A binder for this bacterial DUF1508 domain-containing protein faces a mixed chemical problem. The site combines strands bearing nonpolar side chains with loops rich in polar and charged groups. Covering the former releases water favorably, whereas burying the latter is costly unless each finds a suitable partner.

Target sequence: MAKFVISRSTNAQYYFTFHGDNGERMLLSEMYVTKQSAINGAGAAKAASPYDKNYSRLTASNNQPYFLLKAENGQVLGVSETYSSTYARDTAIDTMKRTAPSASIVDNT

The starting binder is a nanobody of 125 residues: QVQLQESGGGLVQAGGSLRLSCAASGRTSSIYTVGWFRQAPGKEREFVAAINWRYDLTKYVDSVKGRFTISRDNSKNTVYLEMNSLKPEDTAVYYCGASTPESIFVTSVSGYDYWGQGTQVTVSS

The two are predicted to dock like this:
């Protein structure tokens, strides 16, 4: 059930999200002009996802923790939701590292 | 819906600094990304920098990294572009844009729903 989902935005761009086993959204990408670029971005996020070094642990302006997933070259591949605690954020990272490497990429356009 | 007003442009010597402002009004709660673009005479409007409205995450075109800083004040209604170490090739009309779909960044012109009128930046040698 964990999956990367390719979607079309209301202003005709493409993006991907990652959803865990319970359907929660865990990662949101940037906008891409083409579907293929969004698919490539999801593939890059999948490939980066097993490795703890690719996760940046941050705090939003409302003091809620969140994380980024980055490529090896430092490019931001996606941003998480905010969490109620660092424990919840770190648990979500662990879940993503476990489930995202084998998740399928689904075209929902 | 959303109105954007740029200010802060002007004439500056090479090596100088300017700070541009983009004031947003209207349905500003719908904004997810604000970006700065620029258009030199005879050229296409090109991406300069973007800021994510929720997380204050930023992205820059390579040619301005280390020289330009995009930021947002705590009120969430004004975005700034601090331009340092300005070069003659930075001369352009600078536009701010707003995109409403949820995303980290939007770097293409076509991904922006609202635009300001632009502010001229001229960098003399």
């Amino acid at each position: 059930m964990a999956k990367f989902v390719i979607s079309r935005s209301t202003n005709a761009q493409y993006y991907f999200t990652f959803h865990g086993d319970n359907g929660e959204r865990m990662l949101l990408s940037e906008m891409y002009v083409t579907k293929q670029s969004a698919i490539n971005g999801a593939g890059a996020a999948k490939a980066a996802s097993p490795y703890d070094k690719n996760y940046s642990r941050l705090t939003a302006s409302n003091n809620q923790p969140y994380f980024l997933l980055k490529a090896e070259n430092g490019q931001v591949l996606g941003v998480s939701e905010t969490y109620s605690s660092t424990y919840a954020r770190d648990t979500a990272i662990d879940t993503m590292k476990r489930t995202a490497p084998s998740a399928s990429i689904v075209d929902n356009t | 819906q959303v109105q954007l007003q740029e200010s802060g442009g002007g004439l500056v010597q090479a090596g100088g600094s300017l700070r541009l402002s983009c004031a947003a009004s209207g349905r500003t709660s719908s904004i997810y990304t604000v970006g700065w673009f620029r258009q030199a005479p005879g050229k296409e409007r090109e991406f300069v920098a973007a800021i994510n409205w929720r997380y204050d995450l930023t992205k820059y075109v390579d040619s301005v990294k280390g020289r330009f800083t995009i930021s947002r004040d705590n009120s969430k209604n004004t975005v700034y572009l601090e331009m340092n170490s300005l070069k003659p090739e930075d001369t352009a009309v600078y536009y701010c844009g707003a995109s409403t779909p949820e995303s980290i960044f939007v770097t293409s012109v076509s991904g922006y729903d609202y635009w300001g009128q632009g502010t001229q930046v001229t960098v003399s040698s």

Residues are numbered sequentially along each chain, without an antibody numbering scheme. All structures and binding effects here are computational predictions, and none rests on experimental measurement.

At the outset, the nanobody's CDR2 loop lies against target Tyr66, Leu68 and Val79, while CDR3 runs along target Leu28 to Met31 and reaches target Asn11 and Gln13. Each mutant is compared with the reference, the best design up to that point.

## Arg54Lys

With Arg54Lys in CDR2, predicted binding to the target gets better. The arginine forms a salt bridge with target Glu81 but also sits near the positive charge of target Arg25. Lysine only grazes target Glu81 and Thr82, and binder Leu57 loses touch with target Val79. Relief of charge repulsion may outweigh these losses, though that is only an inference. The mutant becomes the reference.

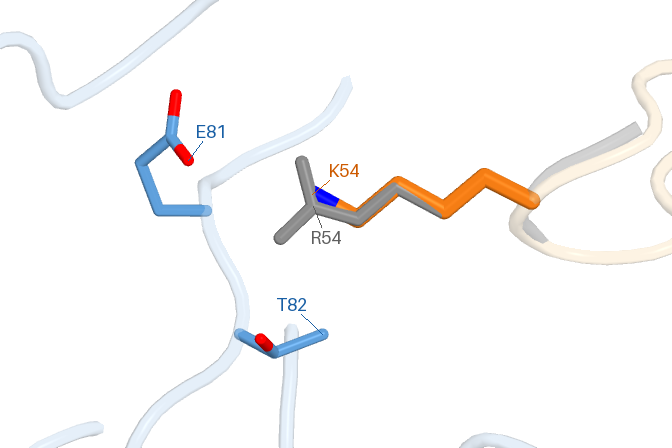
Arg54Lys beside target Glu81 and Thr82, with the old side chain gray, the new one orange and target residues blue. Dashes in these pictures mark polar contacts in a single prediction; the description keeps to bonds found in a majority of the models.

## Ser110Asn

Judged against the reference, the Ser110Asn mutant has a looser predicted hold. This CDR3 serine hydrogen-bonds to target Gln13, whereas the longer asparagine merely brushes target Asn11 and Gln13. The missing bond may contribute, since a polar group needs the right geometry to pair. Serine stays.

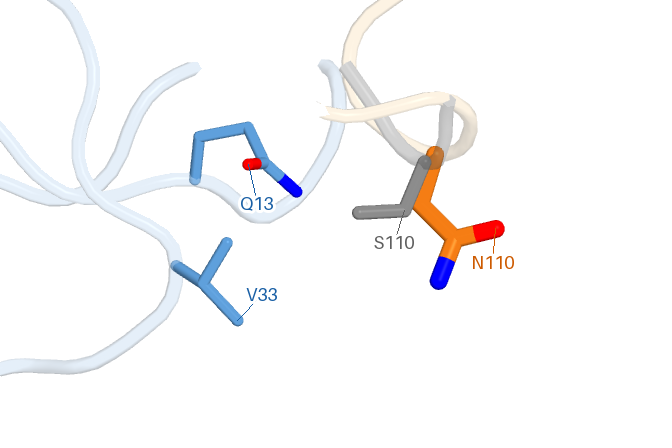
Ser110Asn with target Gln13 and Val33.

## Pro101His

If Pro101His is tested, it is expected to fall behind the reference. In CDR3, proline rests against target Ser9 and Asn11. Histidine trades Ser9 for contact and a hydrogen bond with target Thr10, but binder Ser99 and Asp113 both lose their hydrogen bonds to Asn11. Proline restricts the backbone and probably helps hold these neighbors in place, so it is retained.

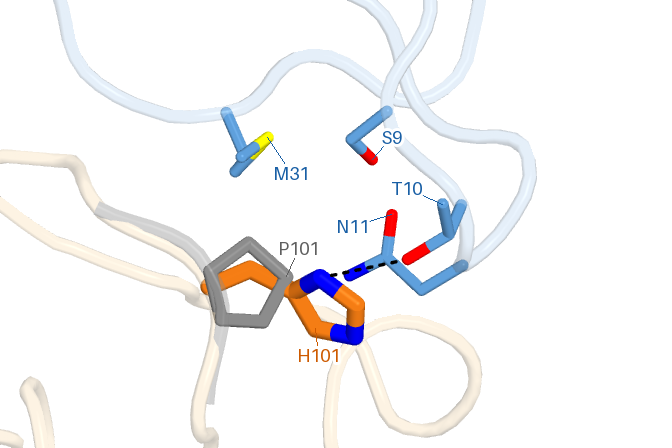
Pro101His with target Ser9, Thr10, Asn11 and Met31.

## Ile104Leu

For Ile104Leu, computed affinity is higher than that of the reference. Both isomers pair their backbone with target Ser29 and lie against target Ser29, Glu30, Gly78 and Val79. Leucine, which branches one carbon farther out, gives up target Leu28 and reaches target Val76. This shape apparently suits the patch better, even though binder Ser103 loses its hydrogen bond to the Ser29 backbone. The new reference carries Lys54 and Leu104.

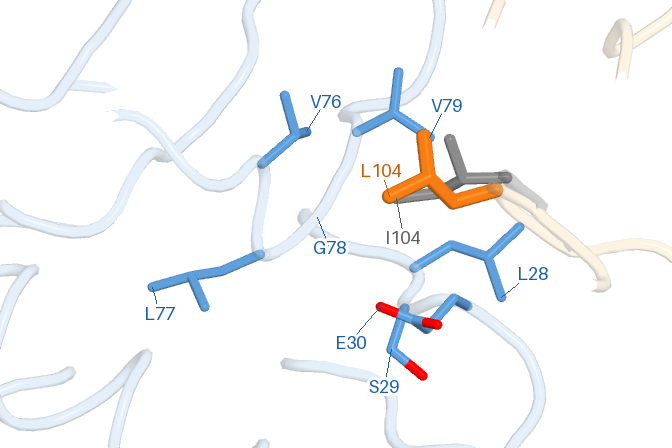
Ile104Leu among target Leu28, Ser29, Glu30, Val76, Gly78 and Val79.

## Pro101Tyr

The Pro101Tyr mutation is predicted to compromise affinity. Like histidine, tyrosine contacts target Thr10 and Asn11 and leaves Ser9. Binder Ser99 and Asp113 again let go of Asn11, and the backbone of binder Ser110 releases target Gln13. New contacts elsewhere, with target Ala60 and Glu30, do not compensate. Both aromatic replacements seem to unsettle the same polar network, and proline remains.

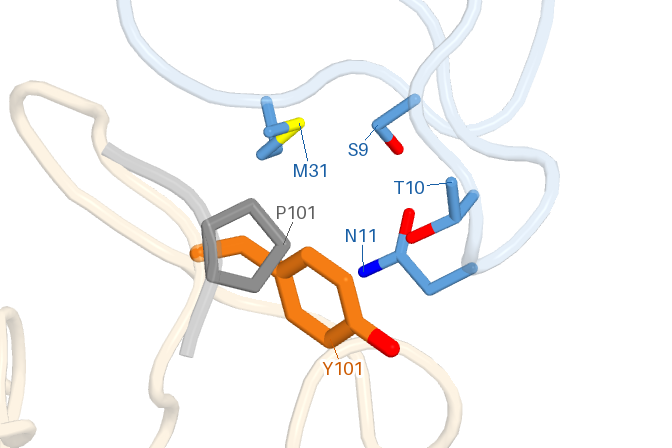
Pro101Tyr with target Ser9, Thr10, Asn11 and Met31.

## Thr33Glu

The binder bearing Thr33Glu is modelled to engage the target far less tightly than the reference. Neither residue at this CDR1 position makes a lasting target contact, so the effect is presumably indirect. Binder Lys54 and Leu104 gain contacts, but binder Pro101 lifts away from target Ser9 and Asn11, and binder Ser99 loses its bond to Asn11. A longer, charged side chain may disturb the seating of CDR3. Threonine is kept.

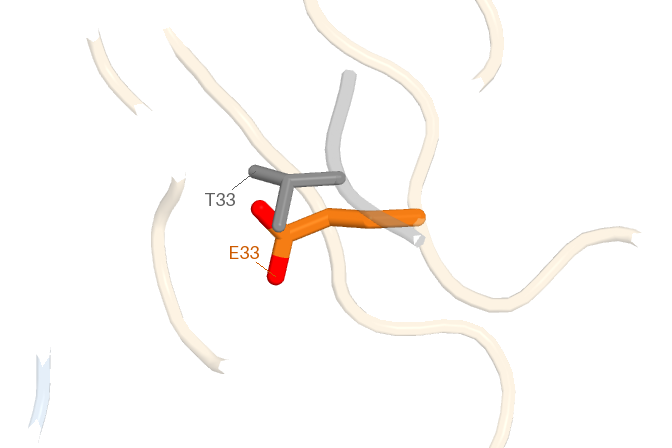
Thr33Glu, with no target residue near enough to be drawn.

## Leu104Phe

When it comes to Leu104Phe, predicted binding gets much worse. Phenylalanine preserves the backbone pairing with target Ser29 and most of leucine's contacts, but loses target Gly78, while binder Ser110 loses its backbone bond to target Gln13. A rigid, flat ring probably cannot settle where a branched aliphatic group fits. Leucine stays.

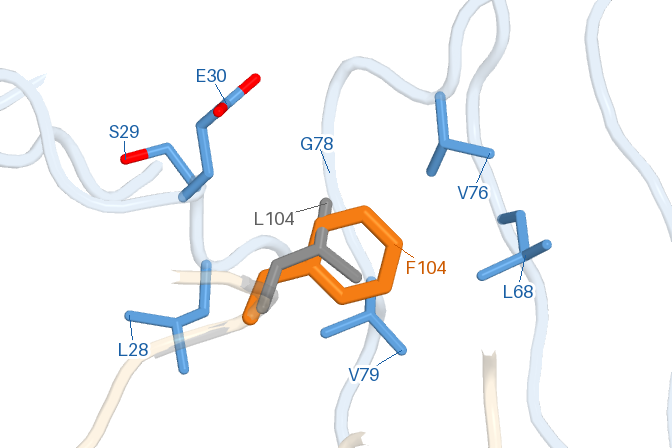
Leu104Phe among target Ser29, Glu30, Val76, Gly78 and Val79.

## Phe105Leu

Against the reference, the modelled hold of Phe105Leu is far looser. Both residues pair their backbone with target Met31, so the direct contacts do not explain the loss. Farther away, binder Ser103 regains its bond to target Ser29, but Ser99, Ser110 and Asp113 of the binder lose theirs to target Asn11 and Gln13. The aromatic ring, which is retained, may support the shape of CDR3.

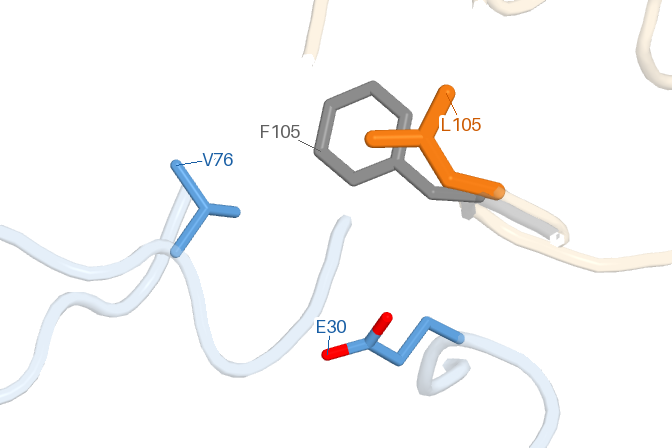
Phe105Leu near target Glu30 and Val76.

## Glu102Ile

Glu102Ile is expected to finish far behind the reference. This CDR3 glutamate forms a salt bridge with target Arg25 and leans on target Leu28, although it also lies near the like charge of target Glu81. Isoleucine keeps only the Leu28 contact, and the hydrogen bonds from binder Ser99, Ser110 and Asp113 disappear too. The salt bridge seems worth more than the repulsion costs, and glutamate remains.

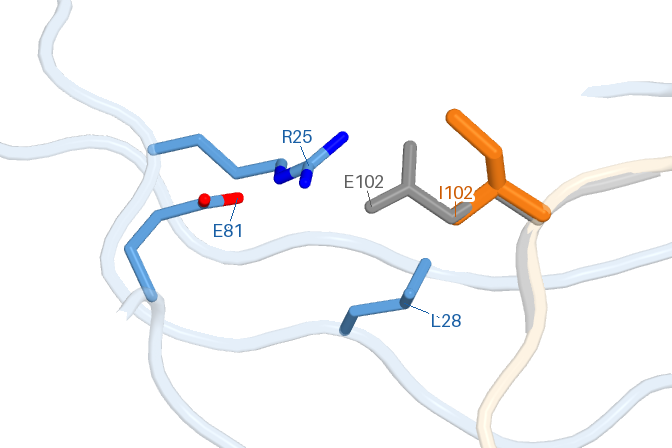
Glu102Ile with target Arg25, Leu28 and Glu81.

## Tyr55Asn

The Tyr55Asn mutant has lower predicted affinity than the reference. In CDR2, tyrosine covers target Tyr66, Val79 and Thr82 and hydrogen-bonds to the backbone of target Ser80. Asparagine makes only glancing contact with Tyr66 and Val79. It appears too short and polar to replace a side chain that offers both a broad surface and a hydroxyl. Tyrosine stays.

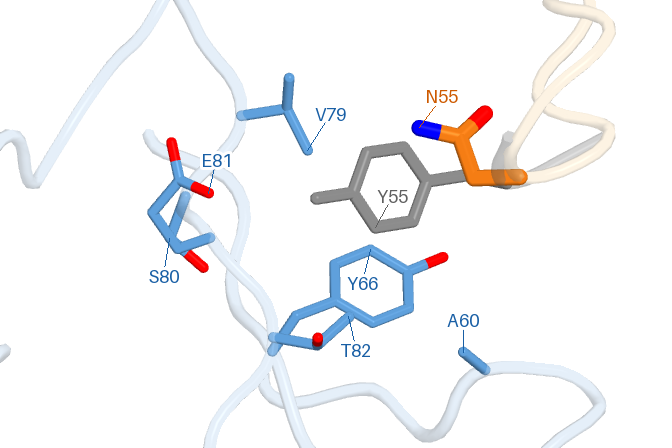
Tyr55Asn with target Tyr66, Val79, Ser80 and Thr82.

## Leu57Met

Leu57Met reduces computed affinity for the target. Both side chains at this CDR2 position rest against target Leu68, and the contacts offer no explanation for the difference. Methionine is more flexible and may pay more to be immobilized for the same interaction. Leucine is kept.

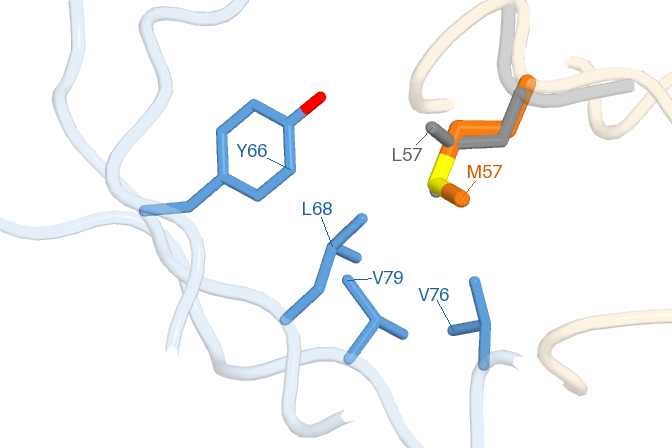
Leu57Met near target Tyr66, Leu68, Val76 and Val79.

## Gly111Leu

With Gly111Leu, the binder is predicted to engage the target far less tightly. The backbone of this CDR3 glycine hydrogen-bonds to target Asn11. Leucine instead presses against target Asn11, Gln13 and Met31, while binder Ser99 loses its bond to Asn11 and binder Pro101 loses its contacts. The added bulk probably wedges the loop away, so touching more residues brings no benefit. Glycine remains.

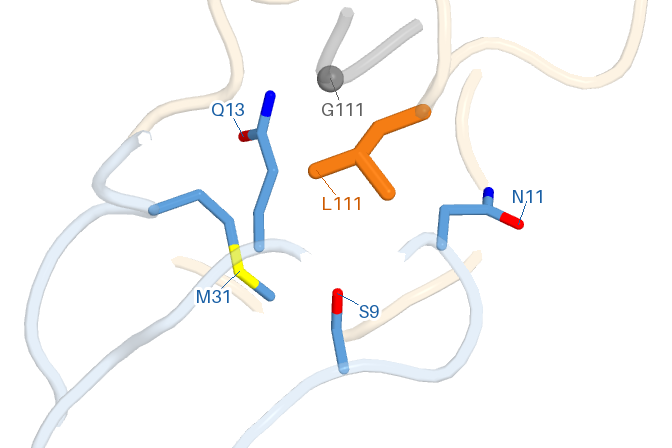
Gly111Leu with target Ser9, Asn11, Gln13 and Met31.

## Thr107Ser

In the case of Thr107Ser, predicted binding stays about where it was. Either residue at this CDR3 position only skims target Glu30, which suggests that threonine's extra methyl group contributes little. The reference keeps threonine.

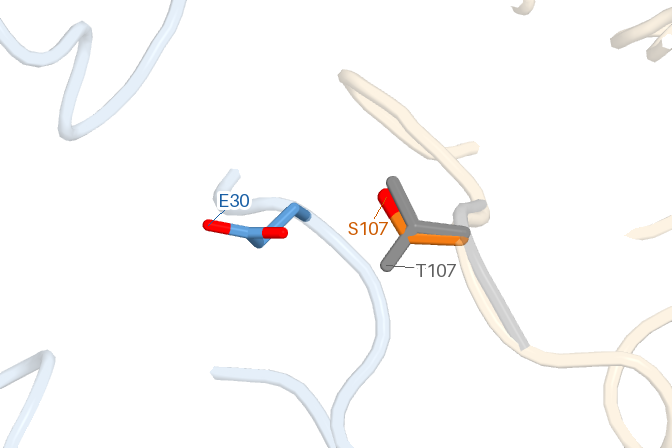
Thr107Ser beside target Glu30.

## Leu57His

Judged against the reference, Leu57His has a much weaker computed hold. Histidine leaves target Leu68 for Val76, and binder Lys59 loses its salt bridge with target Glu30. Binder Pro101 and Phe105 pick up contacts without making good the loss. Together with the methionine result, this suggests that a compact nonpolar group suits the position, and leucine stays.

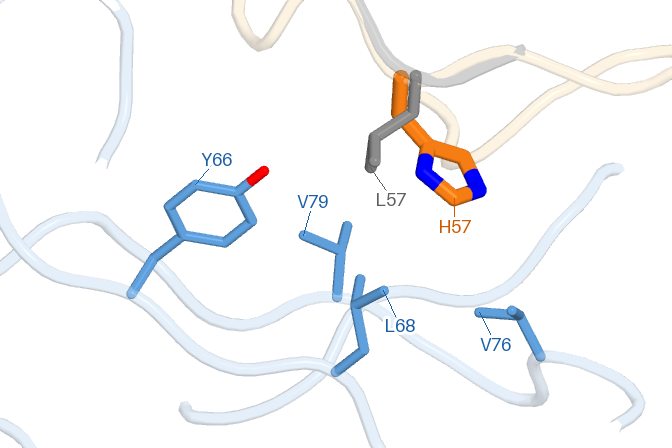
Leu57His near target Tyr66, Leu68, Val76 and Val79.

## Lys54Arg

The reversion Lys54Arg is expected to come out about level with the reference. In the current reference, lysine forms a salt bridge with target Glu81. Arginine instead hydrogen-bonds to target Thr82 and again approaches target Arg25. With binder Leu104 present, lysine's earlier advantage is not evident, so any preference may depend on context. Lysine is retained.

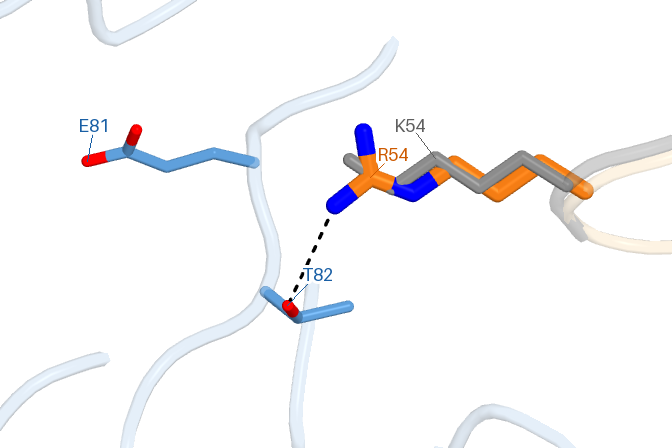
Lys54Arg beside target Glu81 and Thr82.

## Ser110Asn revisited

For Ser110Asn, now made alongside Leu104, predicted affinity is similar to that of the reference. Serine here bonds to target Gln13 through its backbone, and asparagine once more only brushes target Asn11 and Gln13. The bond is lost without the earlier penalty, so it is unlikely to be essential. Serine stays.

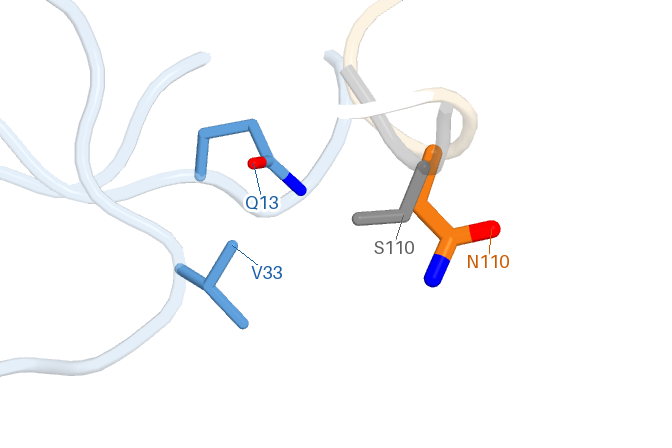
Ser110Asn revisited, with target Gln13 and Val33.

## Ser110Thr

The Ser110Thr mutation leaves modelled affinity essentially intact. Threonine also lacks the backbone bond to target Gln13 and lightly touches target Asn11, Gln13 and Val33. In this background the position seems to accept several small polar residues, and the reference is unchanged.

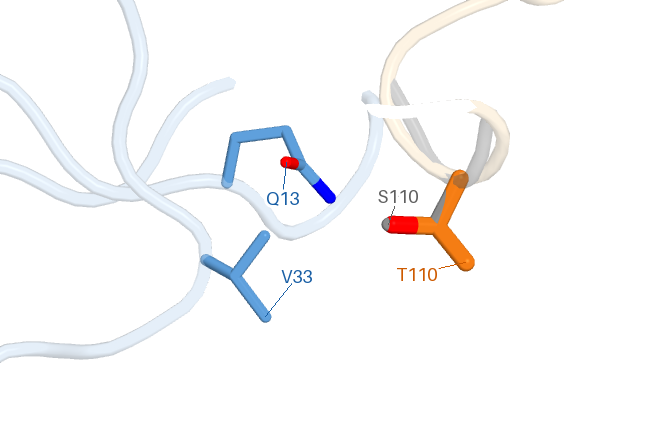
Ser110Thr with target Gln13 and Val33.

## Val106Trp

The binder bearing Val106Trp is predicted to engage the target far less tightly than the reference. In CDR3, valine sits against target Met31. With tryptophan the complex cannot be modelled reliably, so no new contacts can be assigned. The large indole may simply lack room, and valine is kept.

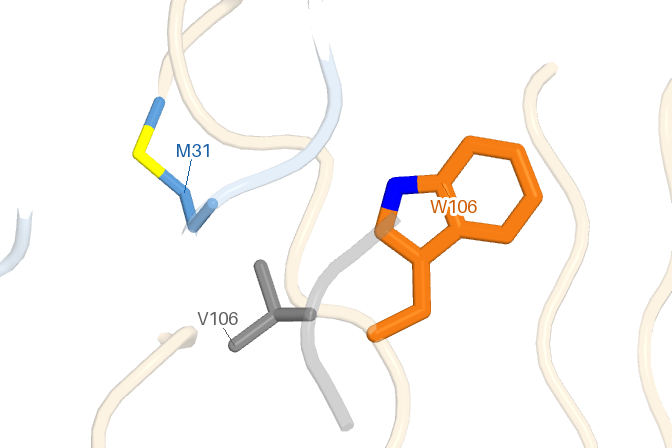
Val106Trp beside target Met31.

## Phe105Asp

With Phe105Asp, predicted binding gets much worse. Phenylalanine pairs its backbone with target Met31, whereas the aspartate mutant yields no trustworthy binding arrangement. A negative charge near target Glu30 could be unfavorable, but uncharged leucine also fares badly, so loss of the ring is the likelier common cause. Phenylalanine remains.

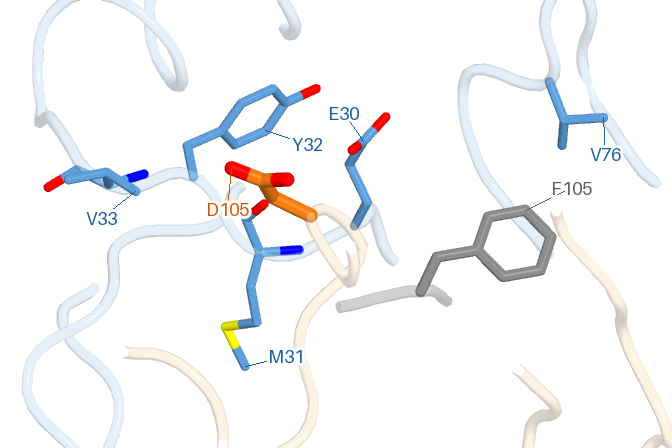
Phe105Asp laid onto the earlier design's pose, near target Glu30, Met31, Tyr32, Val33 and Val76.

## What the target asks of a binder

The best design overall carries Arg54Lys and Ile104Leu. It is predicted to bind far better than the starting nanobody, and its interface is modelled with confidence.

Final sequence: QVQLQESGGGLVQAGGSLRLSCAASGRTSSIYTVGWFRQAPGKEREFVAAINWKYDLTKYVDSVKGRFTISRDNSKNTVYLEMNSLKPEDTAVYYCGASTPESLFVTSVSGYDYWGQGTQVTVSS

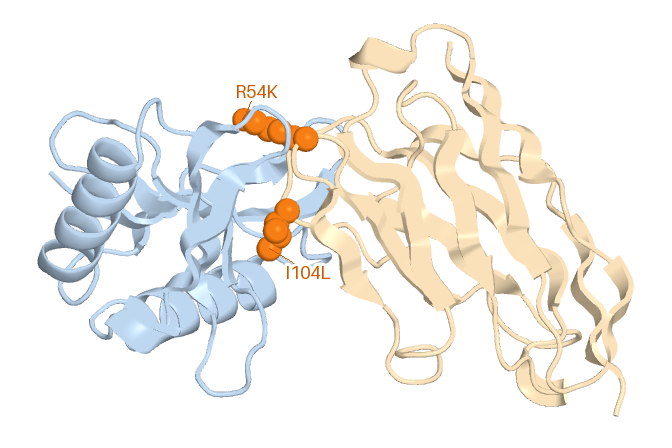
The final complex, with the target pale blue, the binder pale orange and the side chains that differ from the start as orange spheres.

The predictions favor a CDR3 that pairs its backbone with target Ser29 and Met31 and presents closely fitted side chains: leucine at 104 against target Val76, Gly78 and Val79, phenylalanine at 105, and a compact valine at 106 against Met31. Binder Pro101 and Gly111 appear to preserve the hydrogen bonds around target Asn11, which are lost in many of the poorer mutants.

In CDR2, they favor tyrosine at 55 over target Tyr66 and Val79, and leucine at 57 against target Leu68. Complementary charges complete the modelled interface, with binder Glu102 facing target Arg25, binder Lys59 facing target Glu30, and binder Lys54 facing target Glu81. Arginine serves about as well at 54 in the final background, where positions 107 and 110 also tolerate the small polar substitutions tried.

The predictions argue against aromatic rings at binder positions 101 and 104, added bulk at 106 and 111, methionine or histidine at 57, and glutamate at 33. They also disfavor giving up the ring at 55 or 105 or the negative charge at 102.